# Nanobody design against a Parcubacteria acylphosphatase

Target, an acylphosphatase from the Parcubacteria group: MRKKCHFYGQVQGIGFRYVANTVAEEYGLYGWVKNNKDGSVTLVIEGLNDSVQFMIDYLKKFFHENIDKVEEKDEPEERLCSFEIKYETK

Starting nanobody, numbered sequentially along the chain: QVQLVESGGGLVQAGDSLRLSCAASGRTFSGSLLGWFRQALGKEREFVAVINPSDGSTYYTDSVKGRFTISRDNAKNTVYLQMNSLKPEDTAVYYCARLPARLRGYMYQAELYMYWGQGTQVTVSS

Here is the predicted structure of the unmutated complex.
Amino acid sequence: MRKKCHFYGQVQGIGFRYVANTVAEEYGLYGWVKNNKDGSVTLVIEGLNDSVQFMIDYLKKFFHENIDKVEEKDEPEERLCSFEIKYETK
Amino acid sequence: QVQLVESGGGLVQAGDSLRLSCAASGRTFSGSLLGWFRQALGKEREFVAVINPSDGSTYYTDSVKGRFTISRDNAKNTVYLQMNSLKPEDTAVYYCARLPARLRGYMYQAELYMYWGQGTQVTVSS
């Protein structure tokens, strides 16, 4: 399963990417996470269906007070082999 | 896959002792905090104790300090909760739980633990 998620709200500068990396490592999930210029966070995760769903639900629970909205989209798998924190320049 | 199996619960009298065990299977204790939570009837799960197996550090809720001791046996992948001087207010279902050690700042928050056992009942009568 591969999902792309957009988290909206006060979601930057709160450790979102650190927690995402920790959960991905724990569950053997691949993908990436990055901060966007509009203040949102994009997360792409790929792996076992139950593990992908667990990670999304966990992040929603962990940061529930900071998240206003989450948009989720299924994507074709790319057979990724790592989880990365991506950094965007402004 | 991680499984946690609690054992050692039972019915005892106030002042008695019990020793709970939590056997982990699948992944090892490495990189984890292993802890005990309890849930009394009609209440939310509450933090009891946690051990970091890497450095041996332990943390306890105030109501059990001096009475309960958490320990581990790395060879058996098992964590123990020694409960002394038991009181009726210790009556609850006791759960073993696991959190990645990198999230130790959140060790008191039950909802953030990723793996849970099925629980073992401890009943303390007066």

All structures and binding effects described here came from computational prediction, not from experiments.

Variant 1. Three CDR3 edits were made to the starting design, the first template: G to D at position 105, L to N at 112 and M to F at 114. G105 had no steady contact, L112 touched target Y58 and F62, and M114 lay against target V23, E26, F54 and Y58. Predicted affinity fell sharply, and the template was kept. No reliable pose emerged. A rigid ring may have fitted poorly where flexible methionine had sat, though any of the edits could have been responsible.

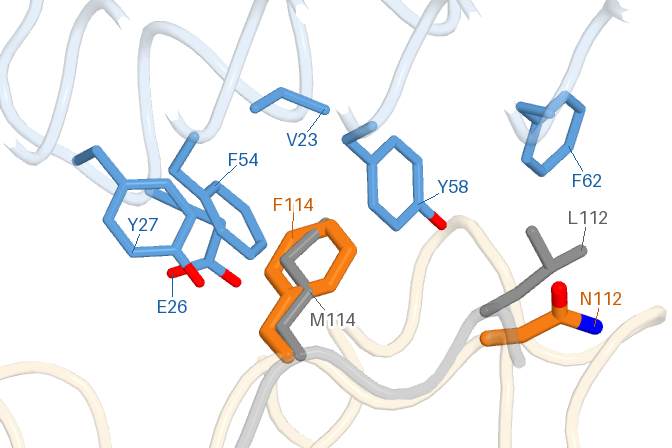
M114F and L112N near target V23, E26, F54, Y58 and F62, with old side chains gray, new ones orange and target residues blue. In every panel, a dashed line is a polar contact in that particular model; the discussion ignores those that don't recur across predictions.

Variant 2. The edits, all in CDR3, were R to F at position 98, P to G at 100 and R to Y at 102. R98 formed a salt bridge with target E26, and P100 rested on target T22 and E26. R102 paired with target E25 and hydrogen-bonded to target Y18 and T22. This was a far poorer predicted binder and was dropped. Its placement was uncertain, perhaps because two charge pairs and a loop-stiffening proline disappeared together.

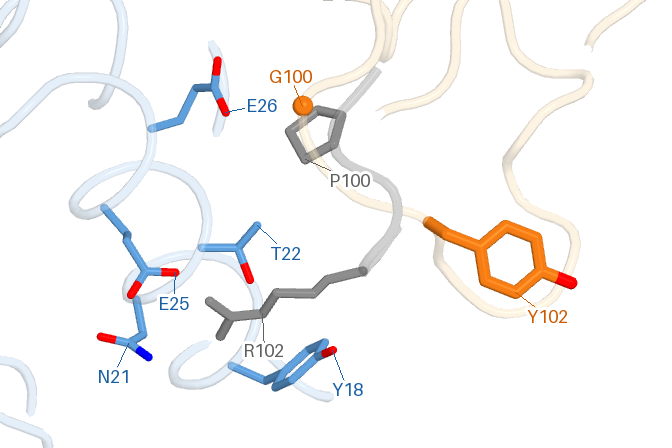
R102Y and P100G, overlaid on the template pose, beside target Y18, T22, E25 and E26.

Variant 3. This variant changed R to S at position 27 in CDR1, Y to N at 106 and L to Y at 112. R27 hydrogen-bonded to the backbone of target E26, while Y106 and L112 both leaned on target F62. Predicted binding was much weaker, so the template stayed. The model could not place the nanobody with confidence; disturbed packing around target F62 was one possible cause.

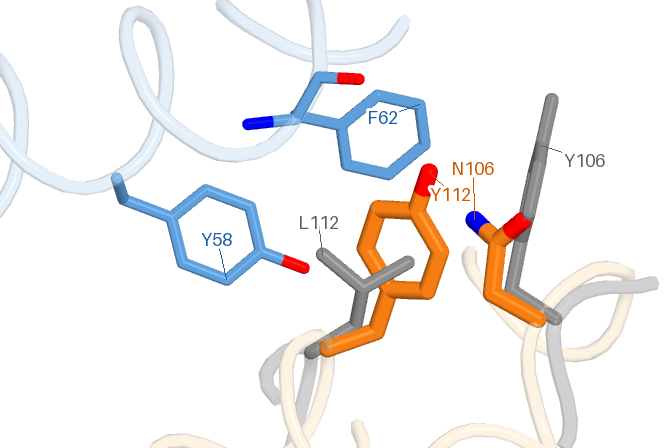
L112Y and Y106N, overlaid on the template pose, with target Y58 and F62.

Variant 4. CDR3 received R to K at position 102, E to P at 111 and Y to T at 115. R102 engaged target Y18, T22 and E25, E111 made a backbone hydrogen bond to target K61, and Y115 touched target E26 and Y27. Predicted affinity rose, and this became the template. K102 kept the salt bridge to target E25 and the backbone bond to Y18. P111 lay against target K61, and T115 had no steady contact. Since contacts were mainly lost, they did not explain the gain, though proline may have steadied the loop.

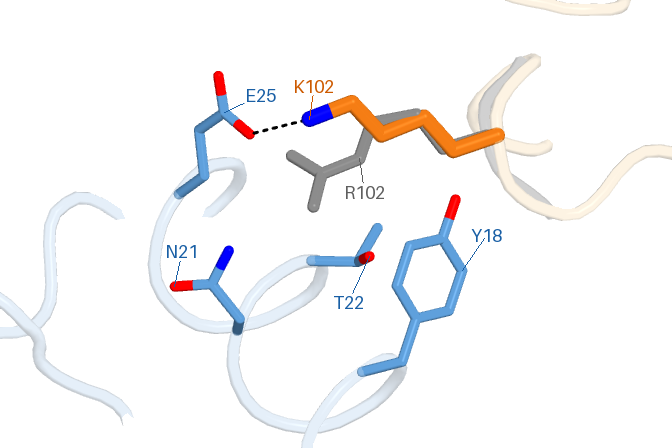
R102K beside target Y18, N21, T22 and E25.

Variant 5. Next came R to K at position 98, Y to S at 106 and L to F at 112. R98 paired with target E26, and the other two covered target F62. The set was predicted to be harmful and was not kept. K98 preserved the salt bridge and F112 spread over target Y58, K61 and F62, but S106 only grazed F62. Binder L103 gained contacts, while K102 lost its backbone bond to target Y18. Losing that bond or the tyrosine ring may have outweighed the added packing.

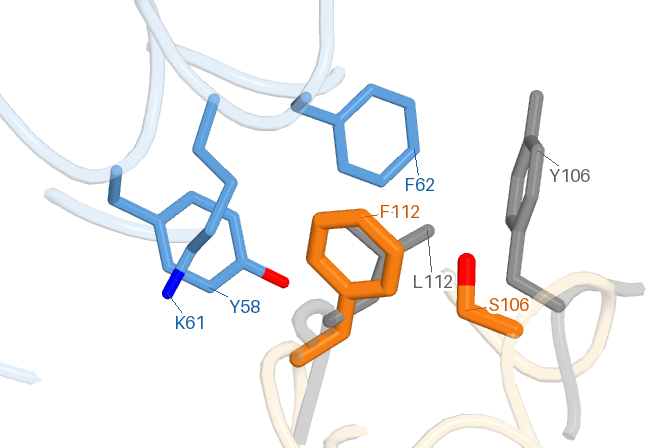
L112F and Y106S with target Y58, K61 and F62.

Variant 6. Two edits were combined: R to Q at position 98, the partner of target E26, and L to S at 103, which sat against target T22. Predicted affinity dropped steeply, leaving the template in place. No dependable pose was found. Serine probably could not replace leucine's nonpolar bulk against the target helix, although a charge was removed too.

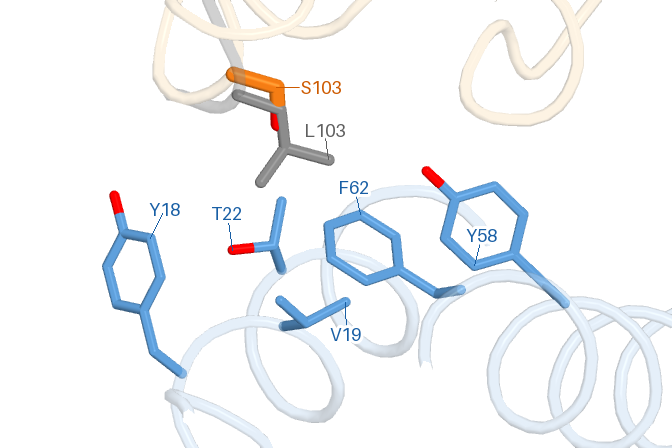
L103S, overlaid on the template pose, among target Y18, V19, T22, Y58 and F62.

Variant 7. The CDR3 edits were L to F at position 99, L to F at 103 and L to P at 112. L99 brushed target Y58, L103 touched target T22, and L112 hydrogen-bonded through its backbone to Y58. The result was a much poorer predicted binder, and it was discarded. Its pose was unresolved. Proline has no backbone NH to donate, and the two rings may have crowded the interface.

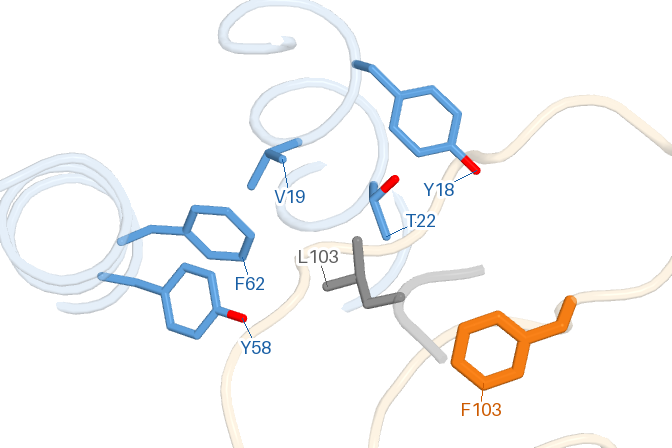
L103F, overlaid on the template pose, near target V19, T22, Y58 and F62.

Variant 8. This variant carried K to L at position 102 and P to E at 111. K102 bridged to target E25, and P111 rested on target K61. Predicted binding was far weaker, and the template was retained. No trustworthy pose remained. Because the starting design had accommodated E111, the lost positive charge at 102 was the likelier cause.

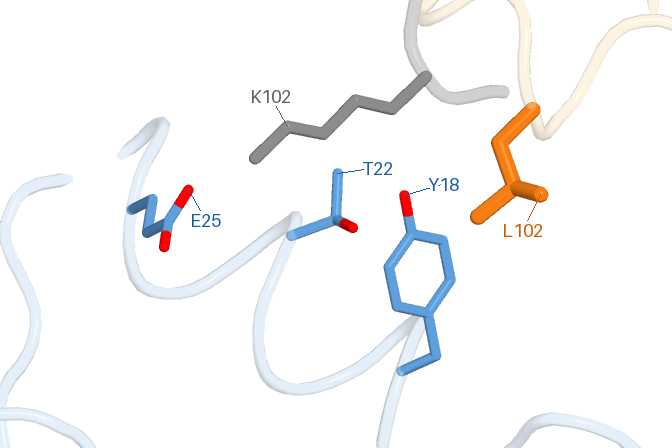
K102L with target Y18, T22 and E25.

Variant 9. The edits were N to D at position 52 in CDR2, Q to R at 109 and L to N at 112. Only L112 had steady contacts, with target Y58 and F62. Predicted binding was stronger, and all three were carried forward. N112 preserved those contacts, D52 made none, and R109 added a hydrogen bond to the backbone of target F62, a plausible source of the gain. Binder L103 and Y106 also reached target Y18 and V19, respectively, while M114 left target F54. Asparagine at 112 was therefore unlikely to explain variant 1 alone.

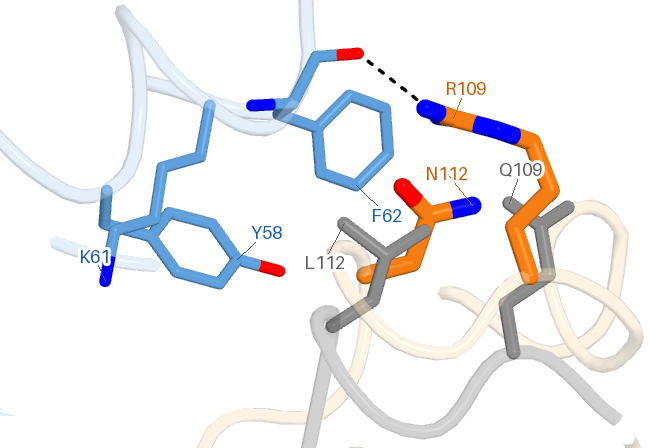
L112N and Q109R beside target Y58, K61 and F62.

Variant 10. Two arginines were replaced: R to N at position 27, which by then only skimmed target E26, and R to Y at 98, which formed a salt bridge with it. The pair was predicted to be harmless but no improvement, so the template stayed. N27 had no steady contact, and binder R109 lost its bond to target F62. Y98 hydrogen-bonded to target E26 and lay against it, apparently substituting for the salt bridge.

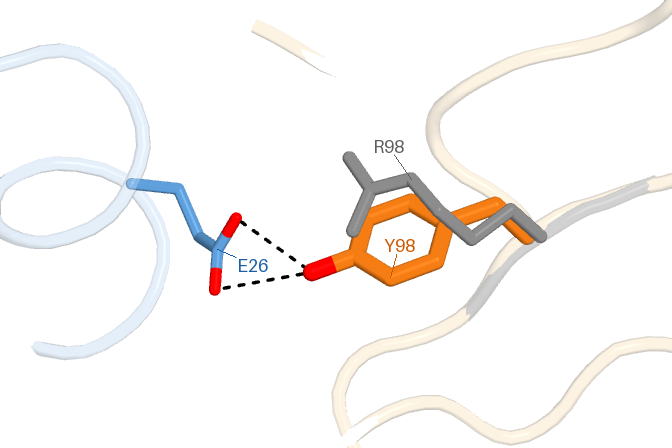
R98Y next to target E26.

Variant 11. This variant changed G to N at position 31 in CDR1 and G to Q at 105 in CDR3. Neither glycine touched the target steadily. The edits were predicted to be helpful and entered the template. N31 stayed clear of the target, and Q105 just brushed target Y18. So little contact hardly explained the gain; replacing glycines may have reduced loop flexibility.

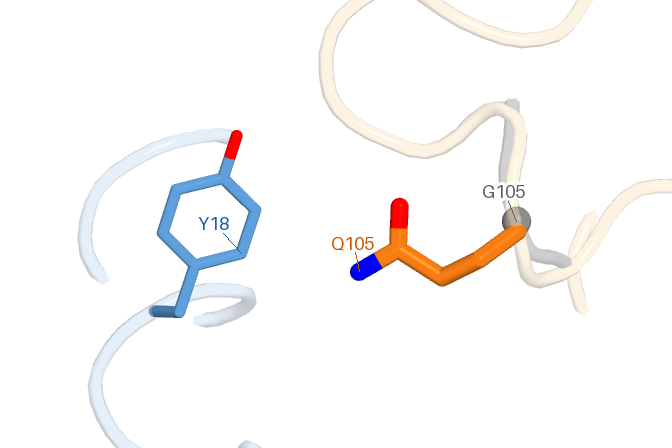
G105Q next to target Y18.

Variant 12. The edits were T to Y at position 28 in CDR1, K to N at 102 and Y to L at 113. T28 had no steady contact, K102 engaged target Y18, T22 and E25, and Y113 grazed target Y58. Predicted affinity fell a long way, and the variant was set aside. It had no convincing pose. Short, neutral asparagine could not form the salt bridge to target E25, which may have contributed.

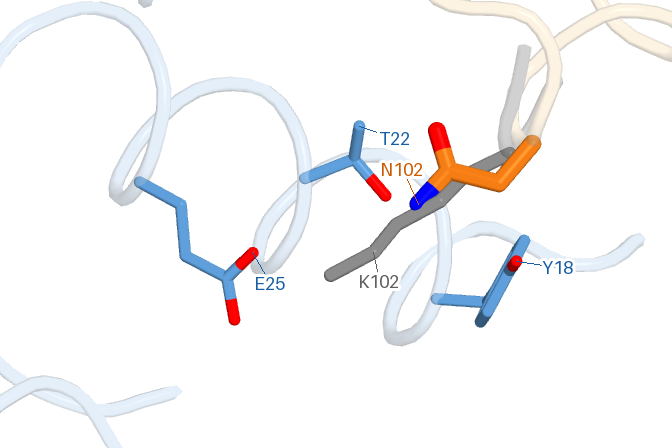
K102N, overlaid on the template pose, with target Y18, T22 and E25.

Variant 13. CDR3 took K to M at position 102, L to N at 103 and N to Y at 112. K102 paired with target E25, L103 covered target Y18, V19 and T22, and N112 touched target Y58 and F62. The combination was predicted to be very harmful and was rejected. The binding geometry became uncertain. Methionine offered lysine's length without its charge, and asparagine put a polar group on a largely nonpolar patch; either could have mattered.

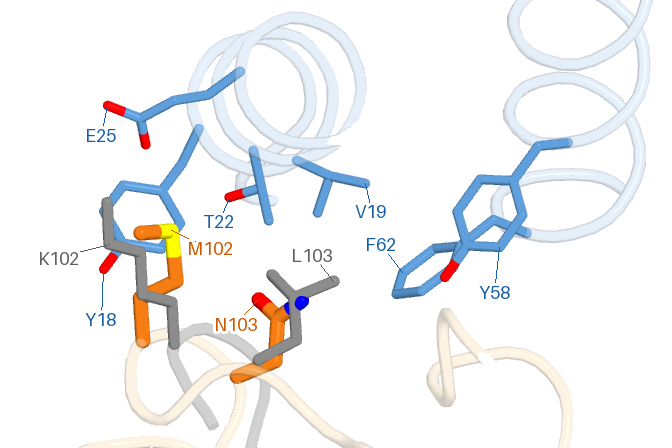
K102M and L103N near target Y18, V19, T22 and E25.

Variant 14. The edits were R to N at position 98, Y to M at 106 and Y to M at 113. These residues had, respectively, paired with target E26, leaned on F62 and brushed Y58. Predicted binding weakened greatly, and the template was unchanged. The model settled on no clear pose. Asparagine may have been too short to reach target E26, and the tyrosine rings may have supported the loop.

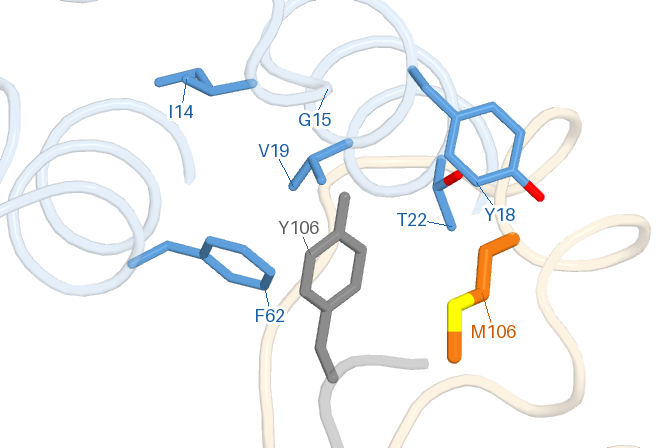
Y106M, overlaid on the template pose, near target I14, G15, V19 and F62.

Variant 15. This variant combined F to L at position 29 and L to I at 34, both in CDR1, with P to F at 53 in CDR2. None had steady target contact. It was a better predicted binder and became the template. The new residues made no steady contact either, so any benefit was presumably indirect, perhaps through packing within the nanobody.

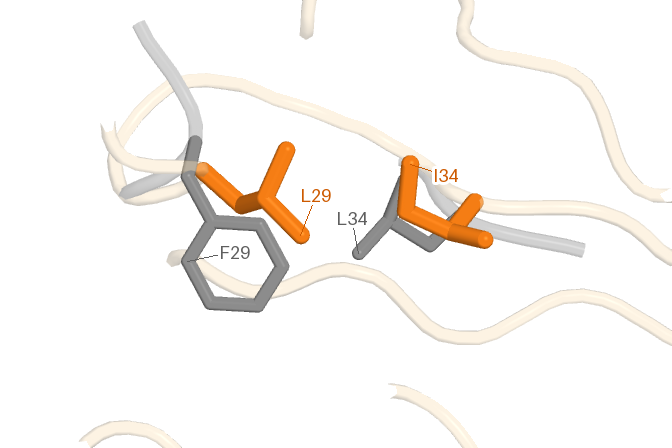
F29L and L34I, with no target residue near enough to be drawn.

Variant 16. The edits were P to N at position 100, L to F at 103 and Y to R at 113. P100 rested on target T22 and E26, L103 covered target Y18, V19 and T22, and Y113 lightly touched target Y58 and K61. Predicted affinity fell heavily, and the template stood. No credible pose was obtained. As in variant 7, phenylalanine at 103 may have been too bulky, though it was never tested alone.

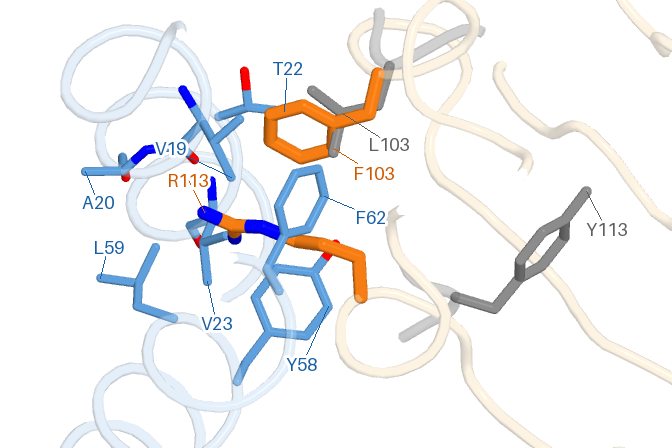
L103F and Y113R, overlaid on the template pose, near target V19, T22, Y58 and F62.

The best design was variant 15, which accumulated the edits of variants 4, 9, 11 and 15. It was a far better predicted binder than the start, with a confidently modelled interface.

Final sequence: QVQLVESGGGLVQAGDSLRLSCAASGRTLSNSLIGWFRQALGKEREFVAVIDFSDGSTYYTDSVKGRFTISRDNAKNTVYLQMNSLKPEDTAVYYCARLPAKLRQYMYRAPNYMTWGQGTQVTVSS

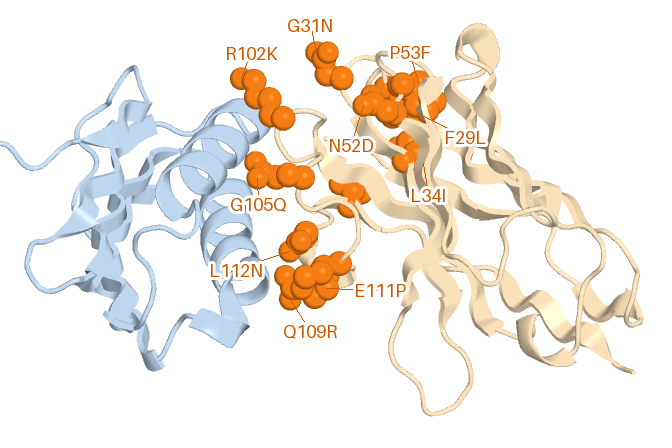
The whole final complex, with the target pale blue, the binder pale orange and side chains that differ from the start as orange spheres.

The predictions favored a CDR3 laid across the target's helices, pairing with acidic E25 and E26 and covering the largely nonpolar surface around V19, Y58 and F62. Binder position 102 suited lysine or arginine, facing target E25. Target E26 suited a long polar partner at 98, either arginine or tyrosine, and also paired with binder R27 in the final model. The favored packing came from binder P100 on target T22 and E26, L103 on Y18, V19 and T22, Y106 on V19 and F62, and M114 on V23, E26, F54 and Y58. At the edge, binder P111 rested on target K61, R109 bonded to the backbone of F62, and asparagine or leucine at 112 kept a backbone bond to Y58.

The predictions argued against a neutral residue at 102, a ring or proline at 112, and replacing P100, L103, Y106 or Y113. Every variant combined edits, so these were patterns rather than isolated effects.